The starting design is an antibody Fv that sits across the strands of a Roadblock/LAMTOR2 domain-containing protein and reaches onto a neighbouring helix and loops. Every structure and binding outcome described here comes from computation rather than measurement.

Target: MQETLDALREIPHVISVEFLDKENNNTGLSFQQLSALLNKKSRLTLIGNEGCAVFFENKSSIFLVRTEANVNLGAIDLLIDSLKKRA

Starting design: VH: QVQLVQSGAEVKKPGASVKVSCKASGYTFTTYPMHWVRQAPGQGLEWMGRIEPYDGYTKYAPRLQDRVTMTRDTSTSTVYMELSSLRSEDTAVYYCARGEYDGGFGFIGFAYWGQGTTVTVSS VL: DVVMTQSPLSLPVTLGQPASISCKSSQSRLHSRGNAYFNWFQQRPGQSPRRLIYKASTRASGVPDRFSGSGSGTDFTLKISRVEAEDVGVYYCMQRFNHLYTFGQGTRLEIK

Heavy- and light-chain residues carry the prefixes H: and L:, and target residues carry none. Numbering is sequential along each chain.

CDR-H2 meets the helix, where H:Asp55 pairs with Arg9 and H:Tyr57 hydrogen-bonds to Glu10. CDR-H3 lies over the strands, its backbone bonded to Arg66. The light chain covers the region around Ile15, Glu50 and Glu68.

## Design 1: H:Y54Q

With H:Y54Q, the binder is predicted to bind far more strongly than the starting design. Tyrosine rests against Phe19 and Phe63, whereas glutamine lies against Glu18 and Phe19 and hydrogen-bonds to the Phe19 backbone. Nearby, H:Thr30 gains a bond to Asn24. A slim amide seems to suit this strand's available backbone better than a ring does. This becomes the working design.

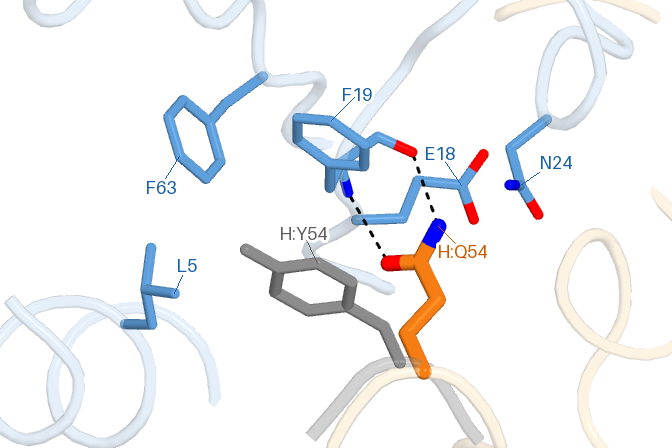
H:Y54Q beside Glu18, Phe19 and Phe63, with the old side chain gray, the new one orange and target residues blue. Only one of the repeated predictions is pictured each time, with dashes for its possible hydrogen bonds; the discussion ignores those that don't recur across predictions.

## Design 2: H:Q54K

According to the prediction, H:Q54K binds far worse than the working design. Lysine still touches Phe19 but loses the backbone bond and the Glu18 contact, and H:Thr30 releases Asn24. No salt bridge to Glu18 forms, suggesting that hydrogen-bond geometry matters more here than opposite charge.

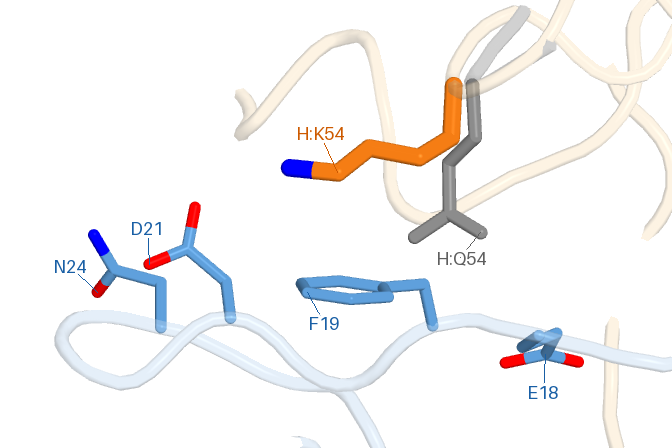
H:Q54K near Glu18, Phe19 and Asn24.

## Design 3: H:E52D

If tested, H:E52D is expected to come out behind the working design. Glutamate only grazes Arg9 and Ser16, while the shorter aspartate forms a salt bridge with Arg9. That apparent gain leaves the decline unexplained.

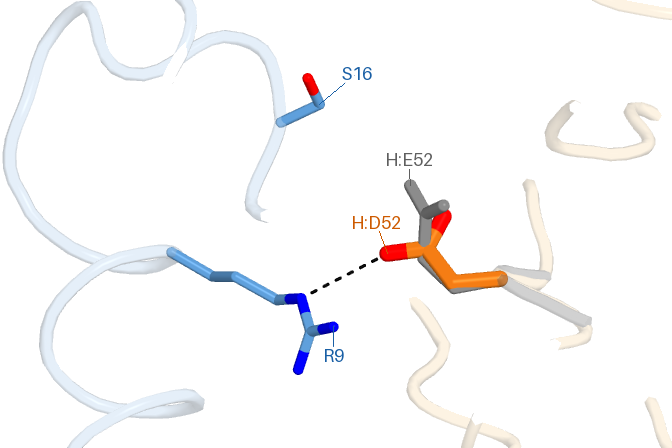
H:E52D with Arg9 and Ser16.

## Design 4: L:R33N

The L:R33N replacement decreases predicted affinity. This CDR-L1 arginine skims Asn49, and asparagine makes similarly faint contact with Asn49 and Glu50. The cost may come from L:Tyr37 losing contact with Ile15, or from removing positive charge near an acidic loop.

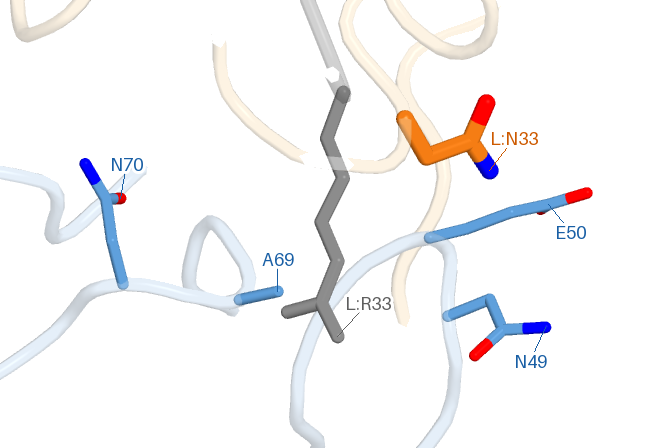
L:R33N near Asn49 and Glu50.

## Design 5: H:G104E

H:G104E would probably compromise binding severely, the prediction indicates. Glycine in CDR-H3 lightly touches a patch including Thr27, Ala53 and Leu64. With glutamate, the antibody sits differently, and the residue merely brushes Arg9, Ile15 and Ser16. The original, largely nonpolar site plausibly cannot accommodate a carboxylate.

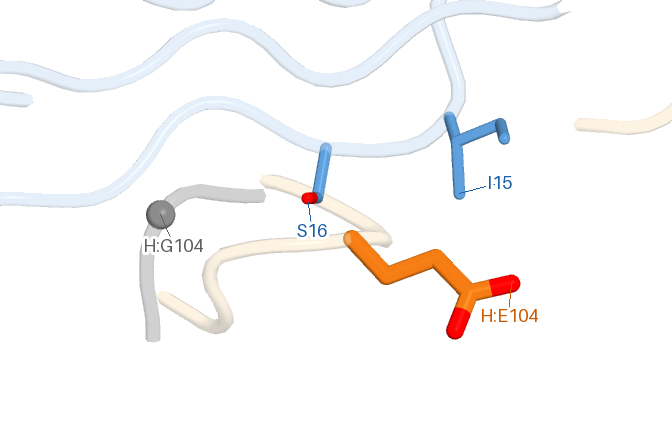
H:G104E near Ile15 and Ser16, with the old binder laid onto the new pose.

## Design 6: L:R96V

Against the working design, L:R96V ranks far lower for predicted binding. Arginine in CDR-L3 bonds to the Val14 backbone, lies against Ile15 and pairs with Glu68. With valine, no reliable placement of the antibody emerges. A short, branched side chain may be unable to span this site.

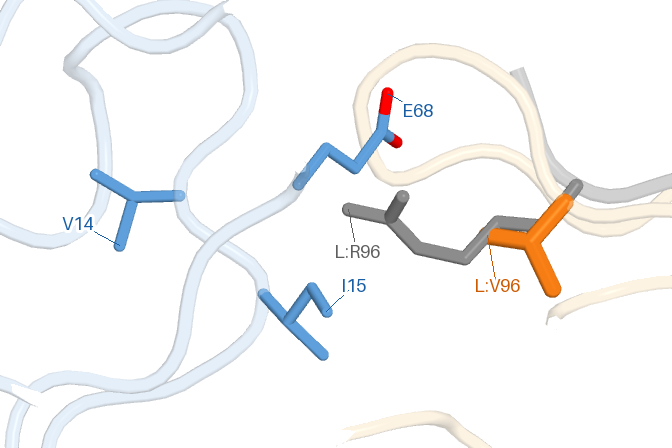
L:R96V with Val14, Ile15 and Glu68.

## Design 7: H:D55Y

With H:D55Y, modelled binding is much weaker than in the working design. Aspartate hydrogen-bonds to Gln2 and forms a salt bridge with Arg9, despite the like charge of nearby Asp6. The tyrosine variant's position is uncertain, so lost charge and added bulk are only possible causes.

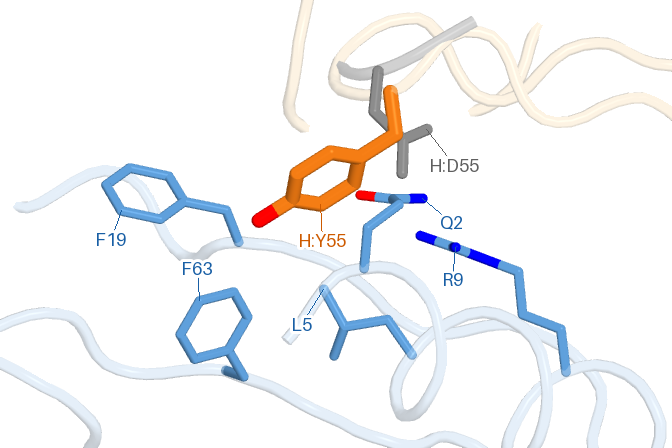
H:D55Y near Gln2, Leu5 and Arg9.

## Design 8: H:Y57S

The prediction has H:Y57S binding far worse than the working design. Tyrosine lies along Asp6 and Arg9 and bonds to Glu10, while serine keeps only the Arg9 contact. The ring apparently both covers the helix and carries the hydroxyl within reach of its partner.

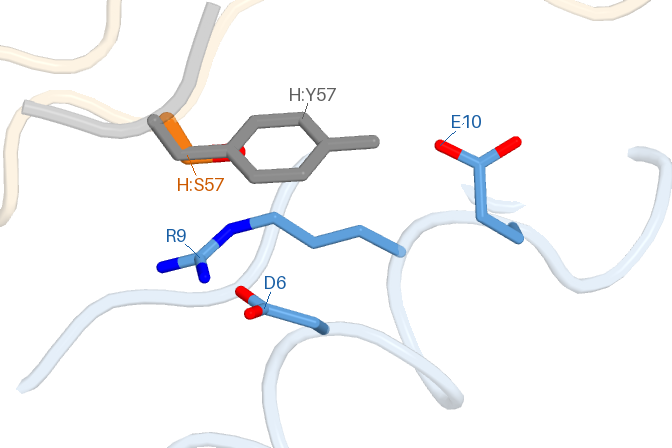
H:Y57S beside Asp6, Arg9 and Glu10.

## Design 9: H:F107V

In a test, H:F107V is expected to fall far behind the working design. Phenylalanine scarcely meets Ile15, and valine actually packs against it. However, the bond from the H:Gly103 backbone to Arg66 disappears, as does the contact of L:Ala36 with Glu50. The ring may therefore support the shape of CDR-H3 and its surroundings.

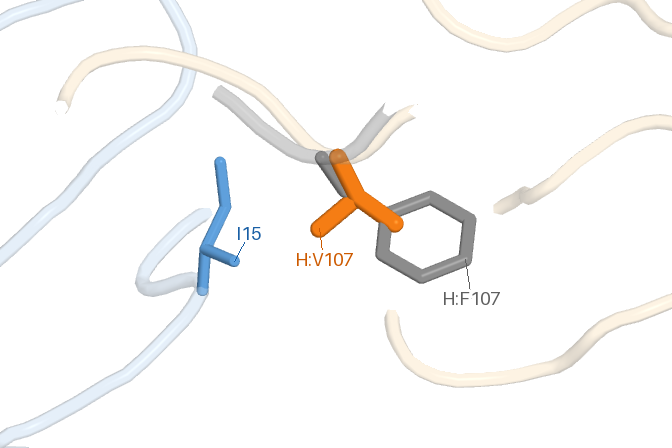
H:F107V beside Ile15.

## Design 10: L:H99F

The L:H99F replacement lowers computed affinity. Histidine hydrogen-bonds to the backbone of Ile11 and Val14, whereas phenylalanine holds no lasting contact with the target. Its ring lacks the nitrogens that this loop's backbone appears to need.

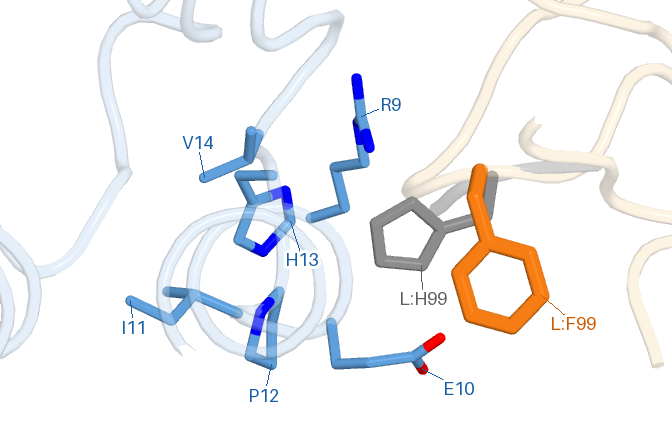
L:H99F along the target segment from Arg9 to Val14.

## Design 11: H:D55V

If H:D55V is made, binding is predicted to suffer greatly. Valine only grazes Gln2 and Arg9, giving up aspartate's hydrogen bond and salt bridge. H:Glu52 pairs with Arg9 instead, evidently without compensating. Since both valine and tyrosine fare poorly, the carboxylate itself probably matters.

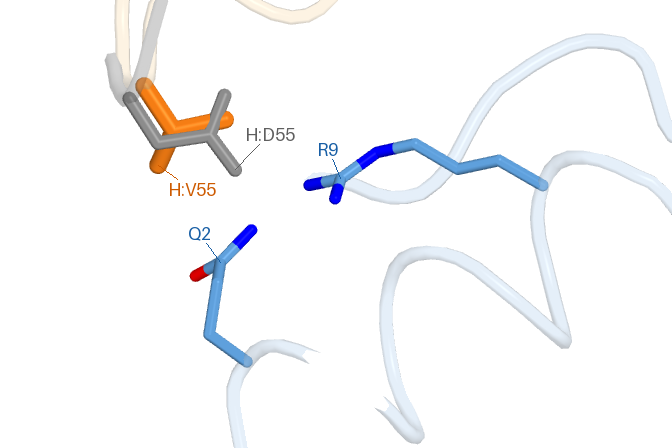
H:D55V with Gln2 and Arg9.

## Design 12: H:G104L

Compared with the working design, H:G104L ranks higher for predicted binding. Where glycine makes only glancing contact, leucine settles against Thr27, Leu29 and Phe55. The contrast with glutamate suggests that this patch has room for a side chain but prefers a nonpolar one. Leucine joins H:Gln54 in the working design.

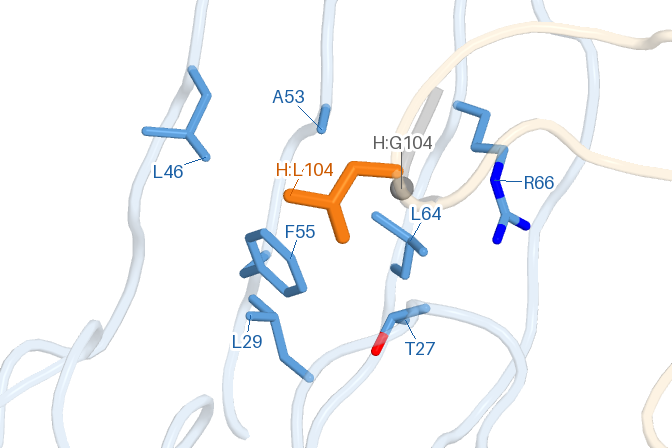
H:G104L among Thr27, Leu29, Phe55 and Leu64.

## Design 13: L:S32R

With L:S32R, the binder is predicted to bind about as strongly as the working design. Neither serine nor arginine engages the target consistently, which fits the neutral result. A new contact between L:His31 and Ala69 brings no evident benefit, and serine stays.

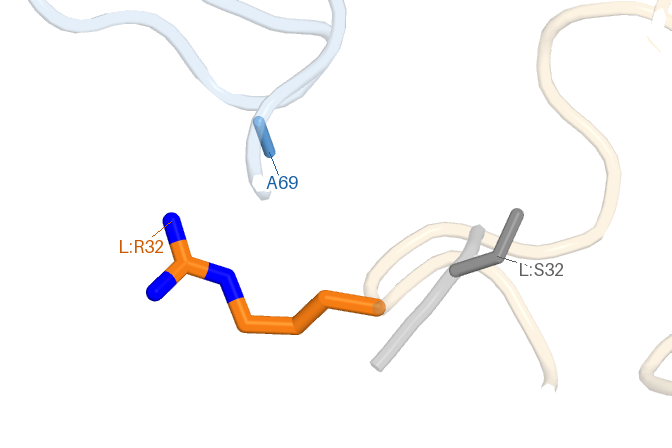
L:S32R near Ala69, with the old binder laid onto the new pose.

## Design 14: L:Y37R

By prediction, L:Y37R binds much like the working design. Tyrosine contacts Ile15 and Glu68 and bonds to the Glu50 backbone, while arginine just brushes Glu68. New contacts between L:His99 and Glu10 may offset those losses. Tyrosine is retained.

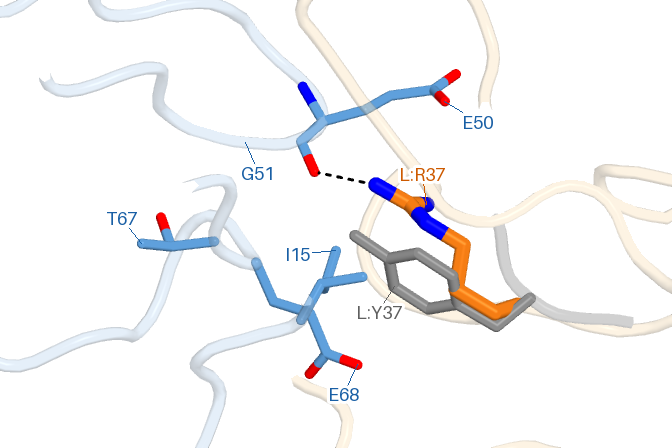
L:Y37R with Ile15, Glu50 and Glu68.

## Design 15: H:T30Q

If tested, H:T30Q is expected to finish roughly level with the working design. Threonine's hydrogen bond to Asn24 gives way to a faint glutamine contact, suggesting that this bond contributes little by itself. Threonine remains.

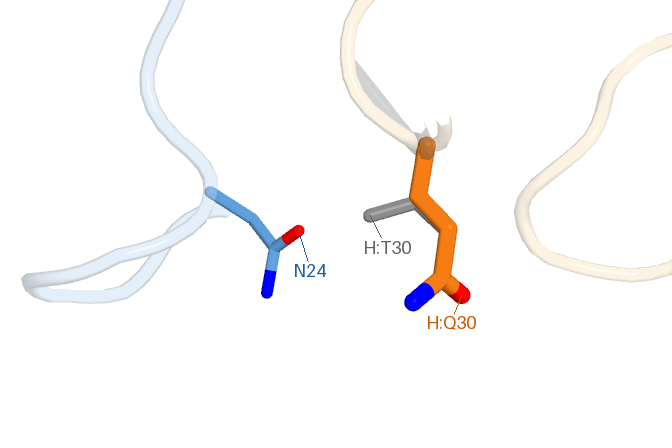
H:T30Q beside Asn24.

## Design 16: L:K55Y

The L:K55Y replacement leaves predicted affinity about the same. Tyrosine preserves this CDR-L2 lysine's packing against Glu50 but loses its salt bridge, while H:Phe105 gains contact with Gly48. The charge pair seems dispensable, though the working design keeps lysine.

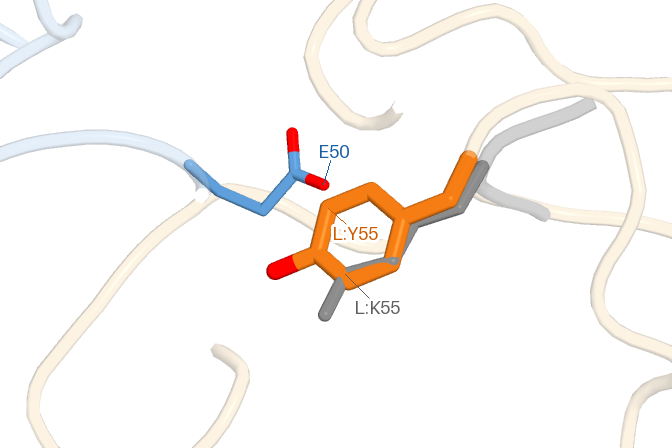
L:K55Y beside Glu50.

## Design 17: L:R96M

Making L:R96M is predicted to improve binding. Methionine gives up arginine's Val14 bond and Glu68 salt bridge but packs against Ile15 and Glu68. Nearby, L:Asn98 gains contact with His13 and bonds through its backbone to Glu68, and L:His99 bonds to the Arg9 backbone. Considered alongside valine, this suggests that length and flexibility count for more than charge. Methionine is carried forward.

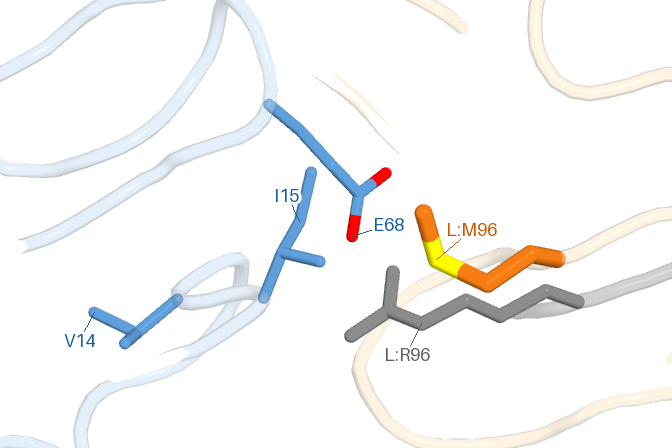
L:R96M with Val14, Ile15 and Glu68.

## The resulting design

The best design overall is H:Y54Q + H:G104L + L:R96M. It is predicted to bind far better than the start, and its interface is modelled with confidence.

Final design: VH: QVQLVQSGAEVKKPGASVKVSCKASGYTFTTYPMHWVRQAPGQGLEWMGRIEPQDGYTKYAPRLQDRVTMTRDTSTSTVYMELSSLRSEDTAVYYCARGEYDGLFGFIGFAYWGQGTTVTVSS VL: DVVMTQSPLSLPVTLGQPASISCKSSQSRLHSRGNAYFNWFQQRPGQSPRRLIYKASTRASGVPDRFSGSGSGTDFTLKISRVEAEDVGVYYCMQMFNHLYTFGQGTRLEIK

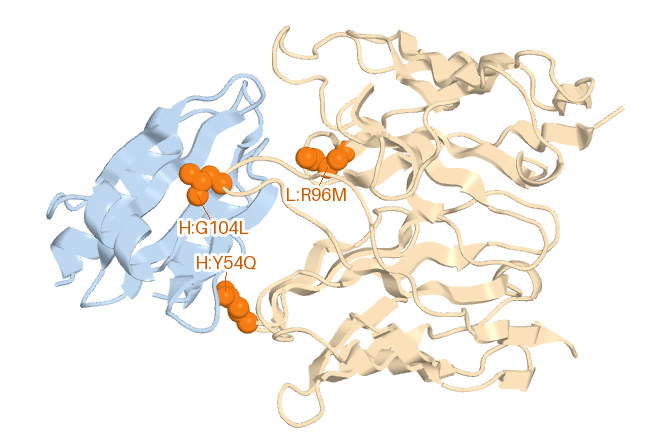
The whole final complex, with the target pale blue, the binder pale orange and the side chains of H:Y54Q + H:G104L + L:R96M as orange spheres.

## What this target wants

Along the helix, the predictions favor the carboxylate of H:Asp55 for Gln2 and Arg9, and the ring and hydroxyl of H:Tyr57 for Asp6, Arg9 and Glu10. Accessible target backbone calls for polar partners: H:Gln54 at Phe19, and L:His99 at Ile11 and Val14. Nonpolar packing is favored with leucine at H:104, against Leu29 and Phe55, and with a long, flexible methionine at L:96, against Ile15.

The predictions also favor keeping H:Phe107, H:Glu52 and L:Arg33 despite their sparse contacts, while H:30, L:32, L:37 and L:55 each tolerate the one alternative tried. They argue against lysine or tyrosine at H:54, glutamate at H:104, removing the polar groups at H:55 or L:99, and short side chains at H:57, H:107 or L:96. A salt bridge alone is a poor guide on this surface, where predicted binding can fall as one forms and rise as another is lost.